The target is a peptidyl-prolyl cis-trans isomerase, an enzyme that speeds rotation about the peptide bond preceding proline.

Target sequence: MRNLALIPAFLMLSTGAAVAQGANPQVEDTDGPNMVIEVADAEGTSKGTIVLDLREDLAPNHVARLAELTESGAYDGVVFHRVIDGFMAQTGDVEHGRQDGDTAMAGMGGSDLPDLEAEFSDASFDRGTVGMARAMDPNSANSQFFIDLAPAQFLDGEYTVVGQLIEGWEVLDSIKKGDAATNGAVTDPDIMQTVTIATGDEESATPEAETDPDADEG

Starting design, a 63-residue helical minibinder: MSLEELVRRLERVADEDEEARAILEEYRRLSERMSEEELYRSPGFGDPYVQFVLREAEEALRR

In silico complex, binder last:
Amino acid sequence: MRNLALIPAFLMLSTGAAVAQGANPQVEDTDGPNMVIEVADAEGTSKGTIVLDLREDLAPNHVARLAELTESGAYDGVVFHRVIDGFMAQTGDVEHGRQDGDTAMAGMGGSDLPDLEAEFSDASFDRGTVGMARAMDPNSANSQFFIDLAPAQFLDGEYTVVGQLIEGWEVLDSIKKGDAATNGAVTDPDIMQTVTIATGDEESATPEAETDPDADEG
Amino acid sequence: MSLEELVRRLERVADEDEEARAILEEYRRLSERMSEEELYRSPGFGDPYVQFVLREAEEALRR
Repeated sequence: MRNLALIPAFLMLSTGAAVAQGANPQVEDTDGPNMVIEVADAEGTSKGTIVLDLREDLAPNHVARLAELTESGAYDGVVFHRVIDGFMAQTGDVEHGRQDGDTAMAGMGGSDLPDLEAEFSDASFDRGTVGMARAMDPNSANSQFFIDLAPAQFLDGEYTVVGQLIEGWEVLDSIKKGDAATNGAVTDPDIMQTVTIATGDEESATPEAETDPDADEG
Repeated sequence: MSLEELVRRLERVADEDEEARAILEEYRRLSERMSEEELYRSPGFGDPYVQFVLREAEEALRR
């Protein structure tokens, strides 16, 4: 009989500080849109926020797909259905990965939008790299994506790179791992509780222009 | 890689790796009911975890 006391051990693992420091790639936020993910456990308790810089320069059609599904709310409540320690956390099955539905087939679905043609680039899969999942057909990506927990260069040139994690390394490492016996499938998985798009236009505005009526106020 | 190459790689490691064996057994089971085209479009065998399993098993065999 498995002991549920392992849940408190998760809280003790929240201090995985060594990985949060010198192991994390130094990545600049590009001008493209950012995908902001509030991660929560299966009970809805927040674990924190991940921010992904989306690389329109590498994968414009994939980034547009991610933004479209984010803005429609399709990613809200979608589980991290496969998480493999030392490799990656996978999510984004908007069809079978919805927490409020039946997740037995999570990983097998996608959106109603057409599959995407591959957008392979020279970018390499490193810790924090965001890649697009697909079937054996390289032109079959749809809505699922993964975030590398560790370098995965064996994926280079085989999957489309869509972005890079720029904030939330501790949150990434906290995502509930799957059992080895089930190929990383996760029991009571963590979820993307809310997902939003942030554009560089908002971050480039030094003042909120509304608060700078100081020039008008004198 | 092709499905044929995937199967050959799994076969080389299946005696030594349980996860690779499980993937190979699933492929054989599905291929009795699904065409090669249907398998090619199935998310299961193109999933990045399959690439991870192969890499780990092949690396272990080289040791």

The target's site has a hydrophobic centre formed by Ile84, Phe87, Phe146, Phe154, Leu155 and Tyr159. Polar Arg82 and Gln90 lie on strands alongside, while loops supply Met108, Arg134, Met136, Asp137, Glu158 and Asn183.

All structures and binding changes here come from a model's predictions, not from measurements. Each variant is built on the baseline, the best design so far, and every mutation is in the binder.

Q: Is L39Y, D47T and F52I a gain-of-affinity combination?

A: No, predicted affinity falls sharply. In the starting design, the binder's loop residue Asp47 forms a salt bridge with target Arg82 and a hydrogen bond to Gln90. Phe52, in binder helix 4, rests against target Ile84, Phe87 and Phe154, while Leu39, in helix 3, has no stable contact. The variant cannot be placed reliably, so its contacts are unknown, but losing both a charge and an aromatic ring is a plausible cause.

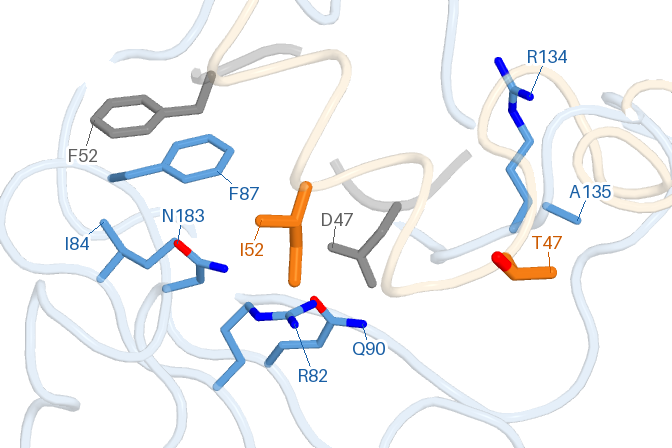
D47T and F52I, laid onto the earlier pose near target Arg82, Phe87 and Gln90, with old side chains gray, new ones orange and target residues blue. These views use one predicted model apiece and draw its polar contacts as dashes; only those that persist from model to model count as bonds in the text.

Q: Relative to the baseline, is the M1Y, G46L, Q51E variant a tighter or a looser binder?

A: Much looser, the model predicts, and it finds no convincing binding mode. Before mutation, the backbone of binder loop residue Gly46 hydrogen-bonds to target Tyr159, and Gln51 in helix 4 lies against target Phe154, Leu155 and Tyr159. The binder's Met1 only grazes the surface. Leucine may restrict a loop shape that glycine permits, and glutamate may be repelled by target Glu158.

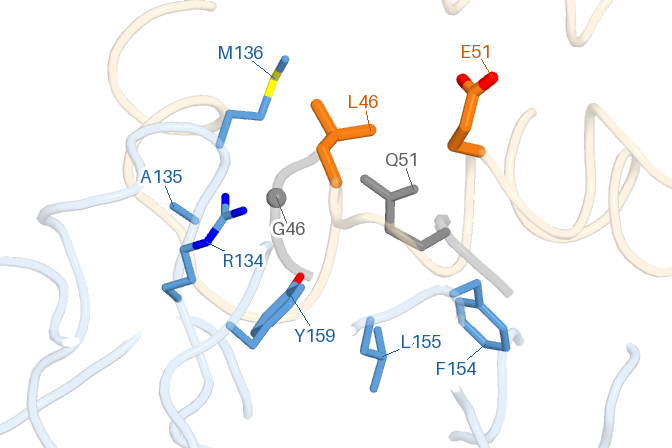
G46L and Q51E, with target Met136, Phe154, Leu155 and Tyr159.

Q: Comment on whether L6V with Y40R favours or disfavours binding.

A: The pair strongly disfavours predicted binding. Tyr40, in binder helix 3, lies against target Met136 and Asp137 and pairs with them through backbone hydrogen bonds, while Leu6, in helix 1, just brushes Met136. No trustworthy complex emerges for the variant. Arginine could make the same backbone bonds, so its charged side chain may be a poor neighbour for the methionine, though L6V could also contribute.

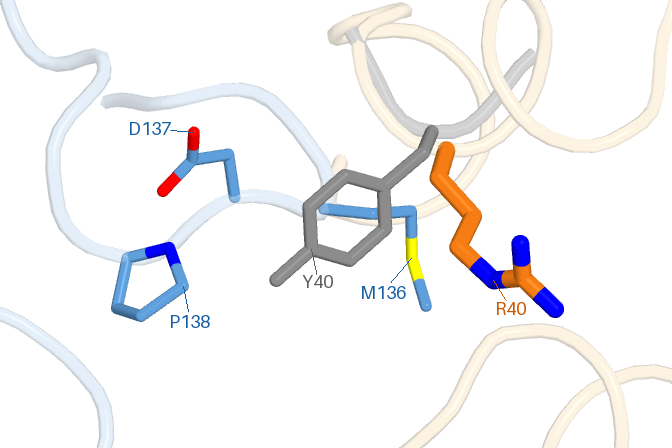
Y40R, laid onto the earlier pose beside target Met136, Asp137 and Pro138.

Q: Do Y40F, Q51R and F52W together bring a gain in affinity?

A: Yes, computed affinity improves, and all three mutations enter the baseline. Binder Phe40 keeps the tyrosine's contacts, suggesting that the hydroxyl is dispensable. Binder Arg51 still lies along target Phe154, Leu155 and Tyr159 and adds a salt bridge to Glu158, despite approaching the positive Arg134. Trp52 covers the same target residues as Phe52 with a larger ring, and binder Pro48 gains contact with target Ala133. The salt bridge and broader ring are both reasonable explanations, but neither is tested alone.

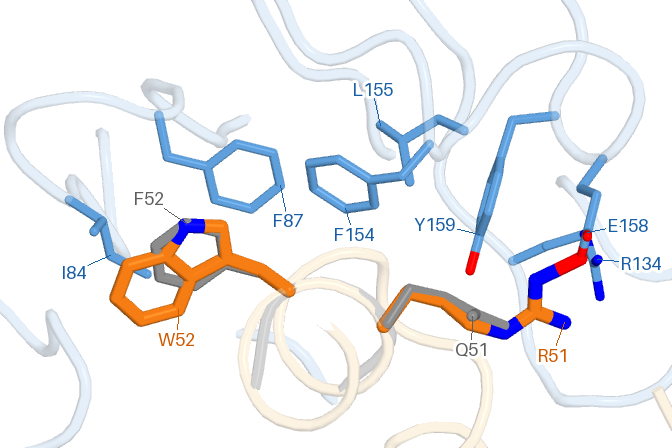
Q51R and F52W near target Ile84, Phe87, Phe154 and Glu158, with the old binder laid onto the new pose.

Q: Does the E19Q, F40M, S42H variant bind more tightly or more loosely than the baseline?

A: More tightly, by prediction, so it becomes the baseline. In binder helix 2, Glu19 hardly reaches target Asn183, whereas Gln19 hydrogen-bonds to the backbone of target Ala180. Met40 preserves the contacts with target Met136 and Asp137, so a ring appears unnecessary there. In the binder's loop, Ser42 only skims the target, but His42 leans on target Met108. Binder Arg41 also meets target Asp137. These additions around the rim may share the credit.

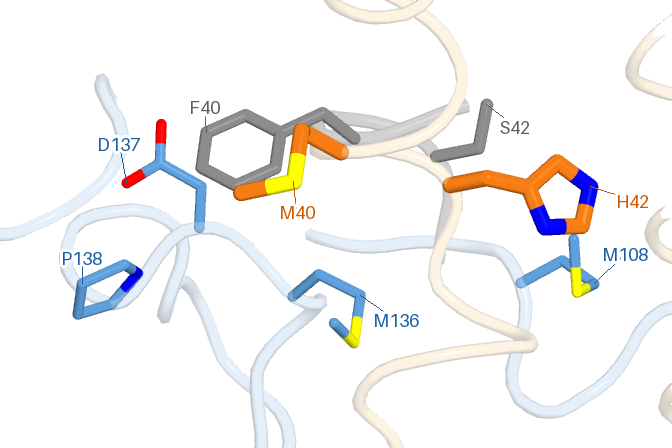
F40M and S42H, with target Met108, Met136 and Asp137.

Q: Do L6S, P43I and P48L favour or disfavour binding?

A: They disfavour it in the model. Binder Ser6 largely gives up the contact that Leu6 now makes with target Met136. In the loop, Ile43 keeps target Met108 and adds Gly109 and Arg134. Leu48, in helix 4, occupies proline's hydrophobic pocket, exchanging target Ala133 for Met88. Its neighbours rearrange: binder Asp47 gains a salt bridge to target Arg134 but loses Gln90, and binder Gly46 loses its bond to target Tyr159. Proline's rigidity may be what keeps this segment aligned.

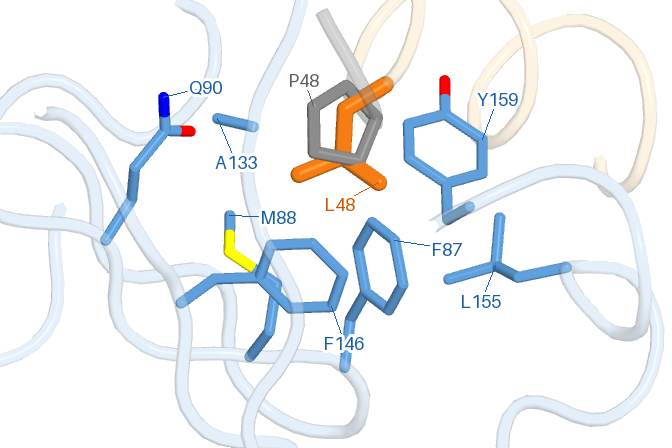
P48L among target Phe87, Met88, Ala133, Phe146 and Tyr159.

Q: Is affinity gained by combining L3I, P48Y and W52L?

A: No, expected affinity is greatly reduced. Ile3, in binder helix 1, touches target Met136 as leucine does. Binder Tyr48 reaches target Met88 and hydrogen-bonds to Gln90, but the binder shifts, breaking the bonds from its Gly46 to target Tyr159 and from its Asp47 to Gln90. Leu52 lacks tryptophan's contact with target Ile84. Tyrosine may be too bulky for the pocket, and leucine too small for the adjacent patch.

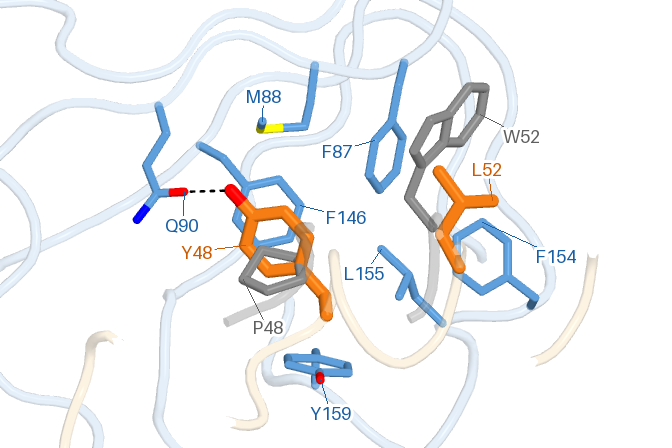
P48Y and W52L, with target Phe87, Gln90, Phe154 and Tyr159.

Q: Is the G46S, Y49F, W52V variant a tighter or a looser binder than the baseline?

A: It is predicted to be far looser, with no dependable placement on the target. In the baseline, Tyr49 of binder helix 4 contacts target Arg82 and Ile84 and hydrogen-bonds to Asn183. Phenylalanine has no hydroxyl to offer these polar surroundings, valine has much less surface than Trp52, and serine restricts the backbone more than Gly46. Any of these could matter.

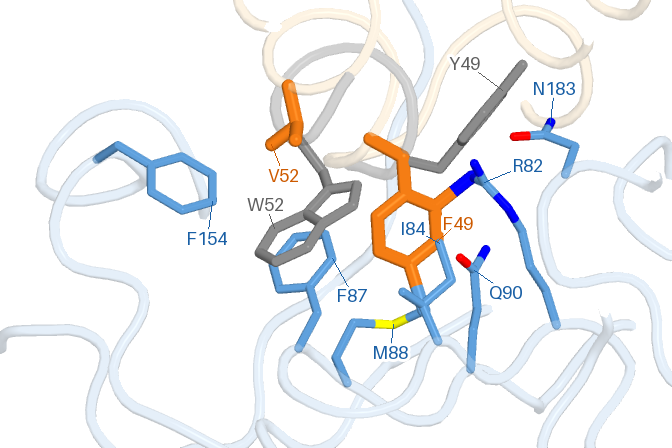
Y49F and W52V, with target Arg82, Ile84, Phe87 and Asn183.

Q: Comment on how G46I with W52V affects binding.

A: It heavily disfavours modelled binding. Binder Ile46 touches target Met136 in place of glycine's bond to Tyr159. Val52 retains target Phe154 but loses Ile84 and Phe87. The binder moves, picking up peripheral contacts while its Met40 loses the backbone pairing with target Met136 and Asp137. The new contacts apparently cannot replace the lost ones.

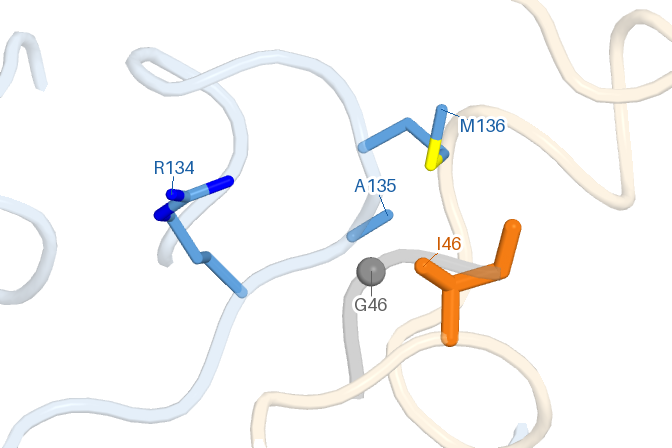
G46I beside target Arg134, Ala135 and Met136.

Q: Are E16R and Y49H a gain-of-affinity pair?

A: Yes, predicted affinity improves, and both join the baseline. Binder loop position 16 has no lasting target contact before or after. His49 gives up tyrosine's contact with target Ile84 and its hydrogen bond to Asn183, but stays against Asn183 and hydrogen-bonds to Arg82. Neutral histidine can accept a hydrogen bond from arginine, which may explain the gain, although an indirect effect of the charge reversal at position 16 remains possible.

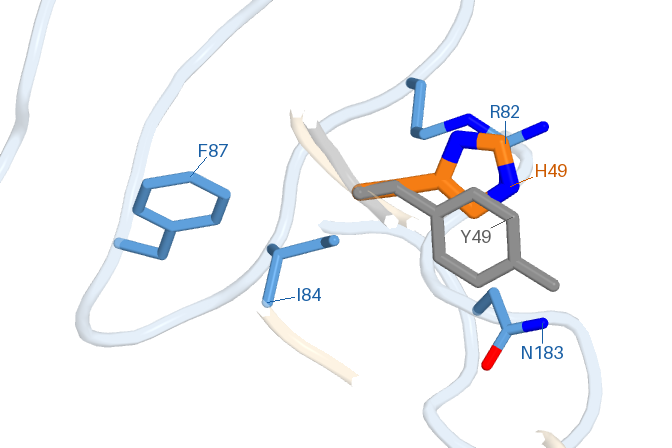
Y49H, with target Arg82, Ile84, Phe87 and Asn183.

Q: Relative to the baseline, do L6V, D47F and R55E tighten or loosen binding?

A: They loosen it greatly in the prediction. Binder Val6 still touches target Met136, and Glu55, in helix 4, touches target Phe154 as arginine does. Phe47 keeps the backbone bond that Asp47 now makes with target Arg134 and spreads over Ala135, Met136 and Tyr159, but loses the hydrogen bond to Gln90. Binder His49 also loses its bond to target Arg82. Extra nonpolar contact seems a poor trade for these polar links.

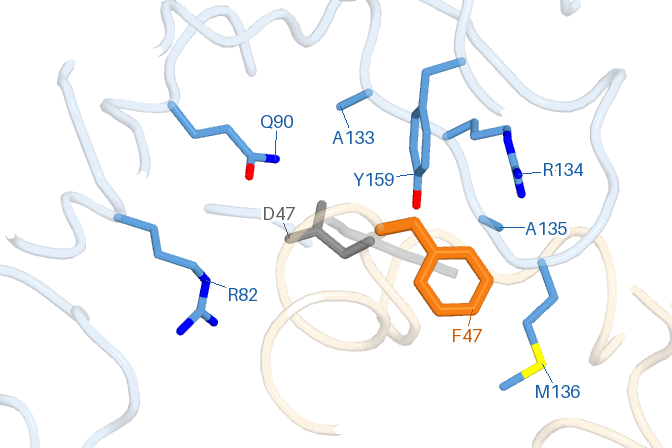
D47F among target Arg82, Gln90, Arg134, Met136 and Tyr159.

Q: Does R41Y with R51H favour or disfavour binding?

A: It disfavours computed binding. In binder helix 3, Arg41 scarcely meets the target, whereas Tyr41 hydrogen-bonds to target Asp137 and touches Ser140. Binder His51 keeps arginine's hydrophobic neighbours and hydrogen-bonds to target Tyr159, but the salt bridge with Glu158 disappears. Histidine is shorter and mostly uncharged, and that loss may outweigh the new bonds.

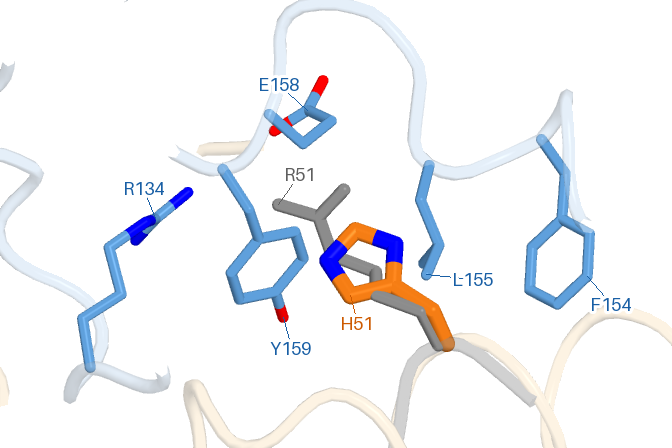
R51H, with target Arg134, Phe154, Glu158 and Tyr159.

Q: Does the L6R, P48I, W52L variant gain affinity?

A: No, modelled affinity drops steeply. Binder Arg6 still reaches target Met136, but the binder is displaced, and neither Ile48 nor Leu52 holds a stable contact. The target's hydrophobic centre thus loses both the proline and the tryptophan that covered it, and hydrogen bonds to its Tyr159 and Arg82 go too. Hydrophobicity without the matching shape appears insufficient.

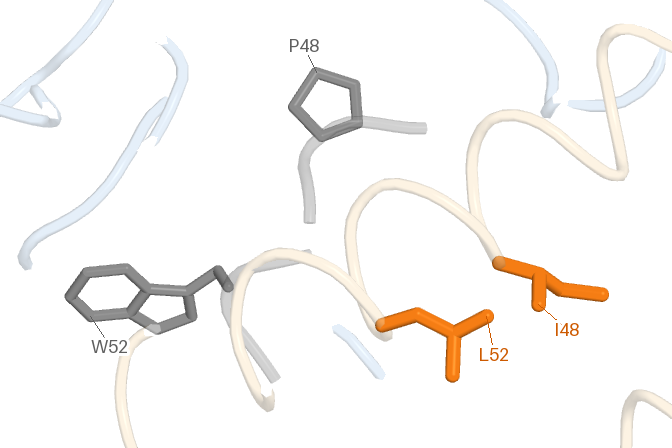
P48I and W52L, with the old binder laid onto the new pose and no target residue close enough to draw.

Q: Is the binder tighter or looser with Q19H, F45A and R55Y?

A: Much looser, according to the model. Binder His19 keeps the bond to target Ala180 and adds contact with Ala181, while Tyr55 stays against target Phe154. In the binder's loop, Ala45 barely reaches target Met136, which Phe45 covers. That lost ring is the clearest suspect, but the contacts alone do not account for so large a drop.

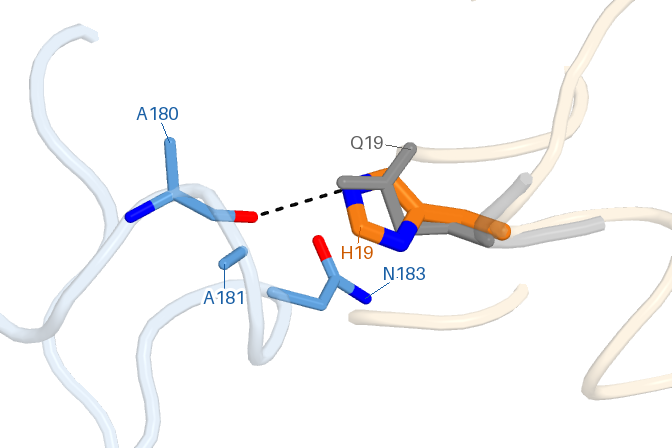
Q19H beside target Ala180, Ala181 and Asn183.

Q: Comment on whether M40L with G46I favours or disfavours binding.

A: It strongly disfavours predicted binding. Binder Leu40 keeps the backbone bond to target Met136 but loses that to Asp137. Ile46 touches target Ala135 instead of bonding to Tyr159, and binder His49 loses its bond to target Arg82. Every variant replacing Gly46 fares far worse, here even with Trp52 intact, suggesting that the loop needs glycine's flexibility, though it is never mutated alone.

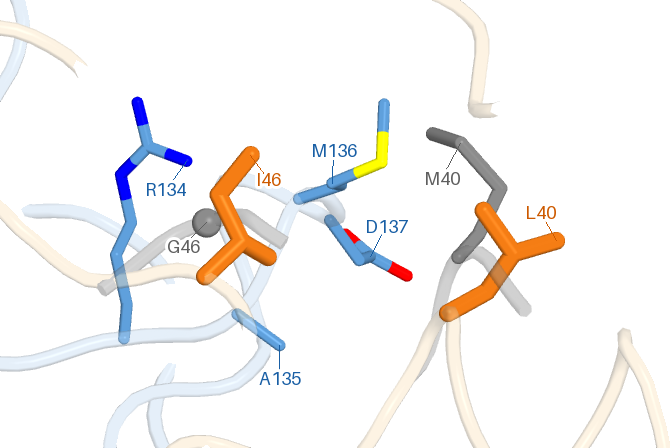
G46I and M40L, with target Ala135, Met136 and Asp137.

The best design carries E16R, E19Q, Y40M, S42H, Y49H, Q51R and F52W. It is predicted to bind far better than the start, with a confidently modelled interface.

Its sequence: MSLEELVRRLERVADRDEQARAILEEYRRLSERMSEEELMRHPGFGDPHVRWVLREAEEALRR

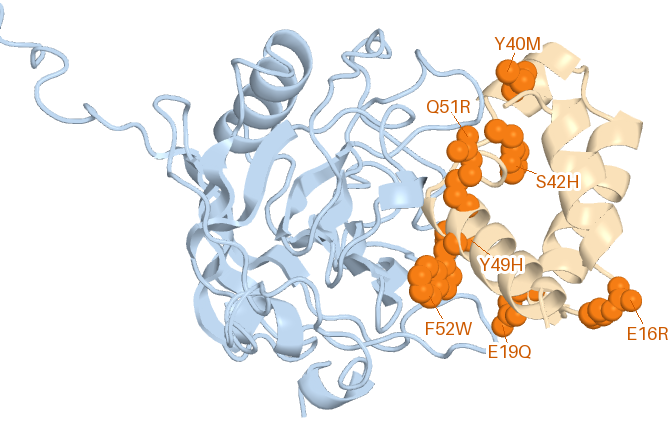
The whole final complex, with the target pale blue, the binder pale orange and side chains that differ from the start as orange spheres.

Because the mutations come in groups, preferences at single positions are inferences. The predictions favour a binder centred on Gly46, Asp47 and Pro48: glycine bonding through its backbone to target Tyr159, aspartate to Gln90, and proline fitting among Phe87, Ala133, Phe146 and Tyr159. In helix 4, they favour histidine at 49 as a partner for target Arg82, a long positive side chain at 51 for Glu158, and a large aromatic at 52 over Ile84, Phe87 and Phe154.

At the rim, they favour surrounding target Met136 with nonpolar binder residues, namely Leu3, Leu6, Met40 and Phe45, while Gln19 and His42 reach the target's outer loops. They argue against adding a side chain at 46, replacing Asp47 or Pro48, shrinking 45 or 52, and trading the central hydrogen bonds for hydrophobic bulk.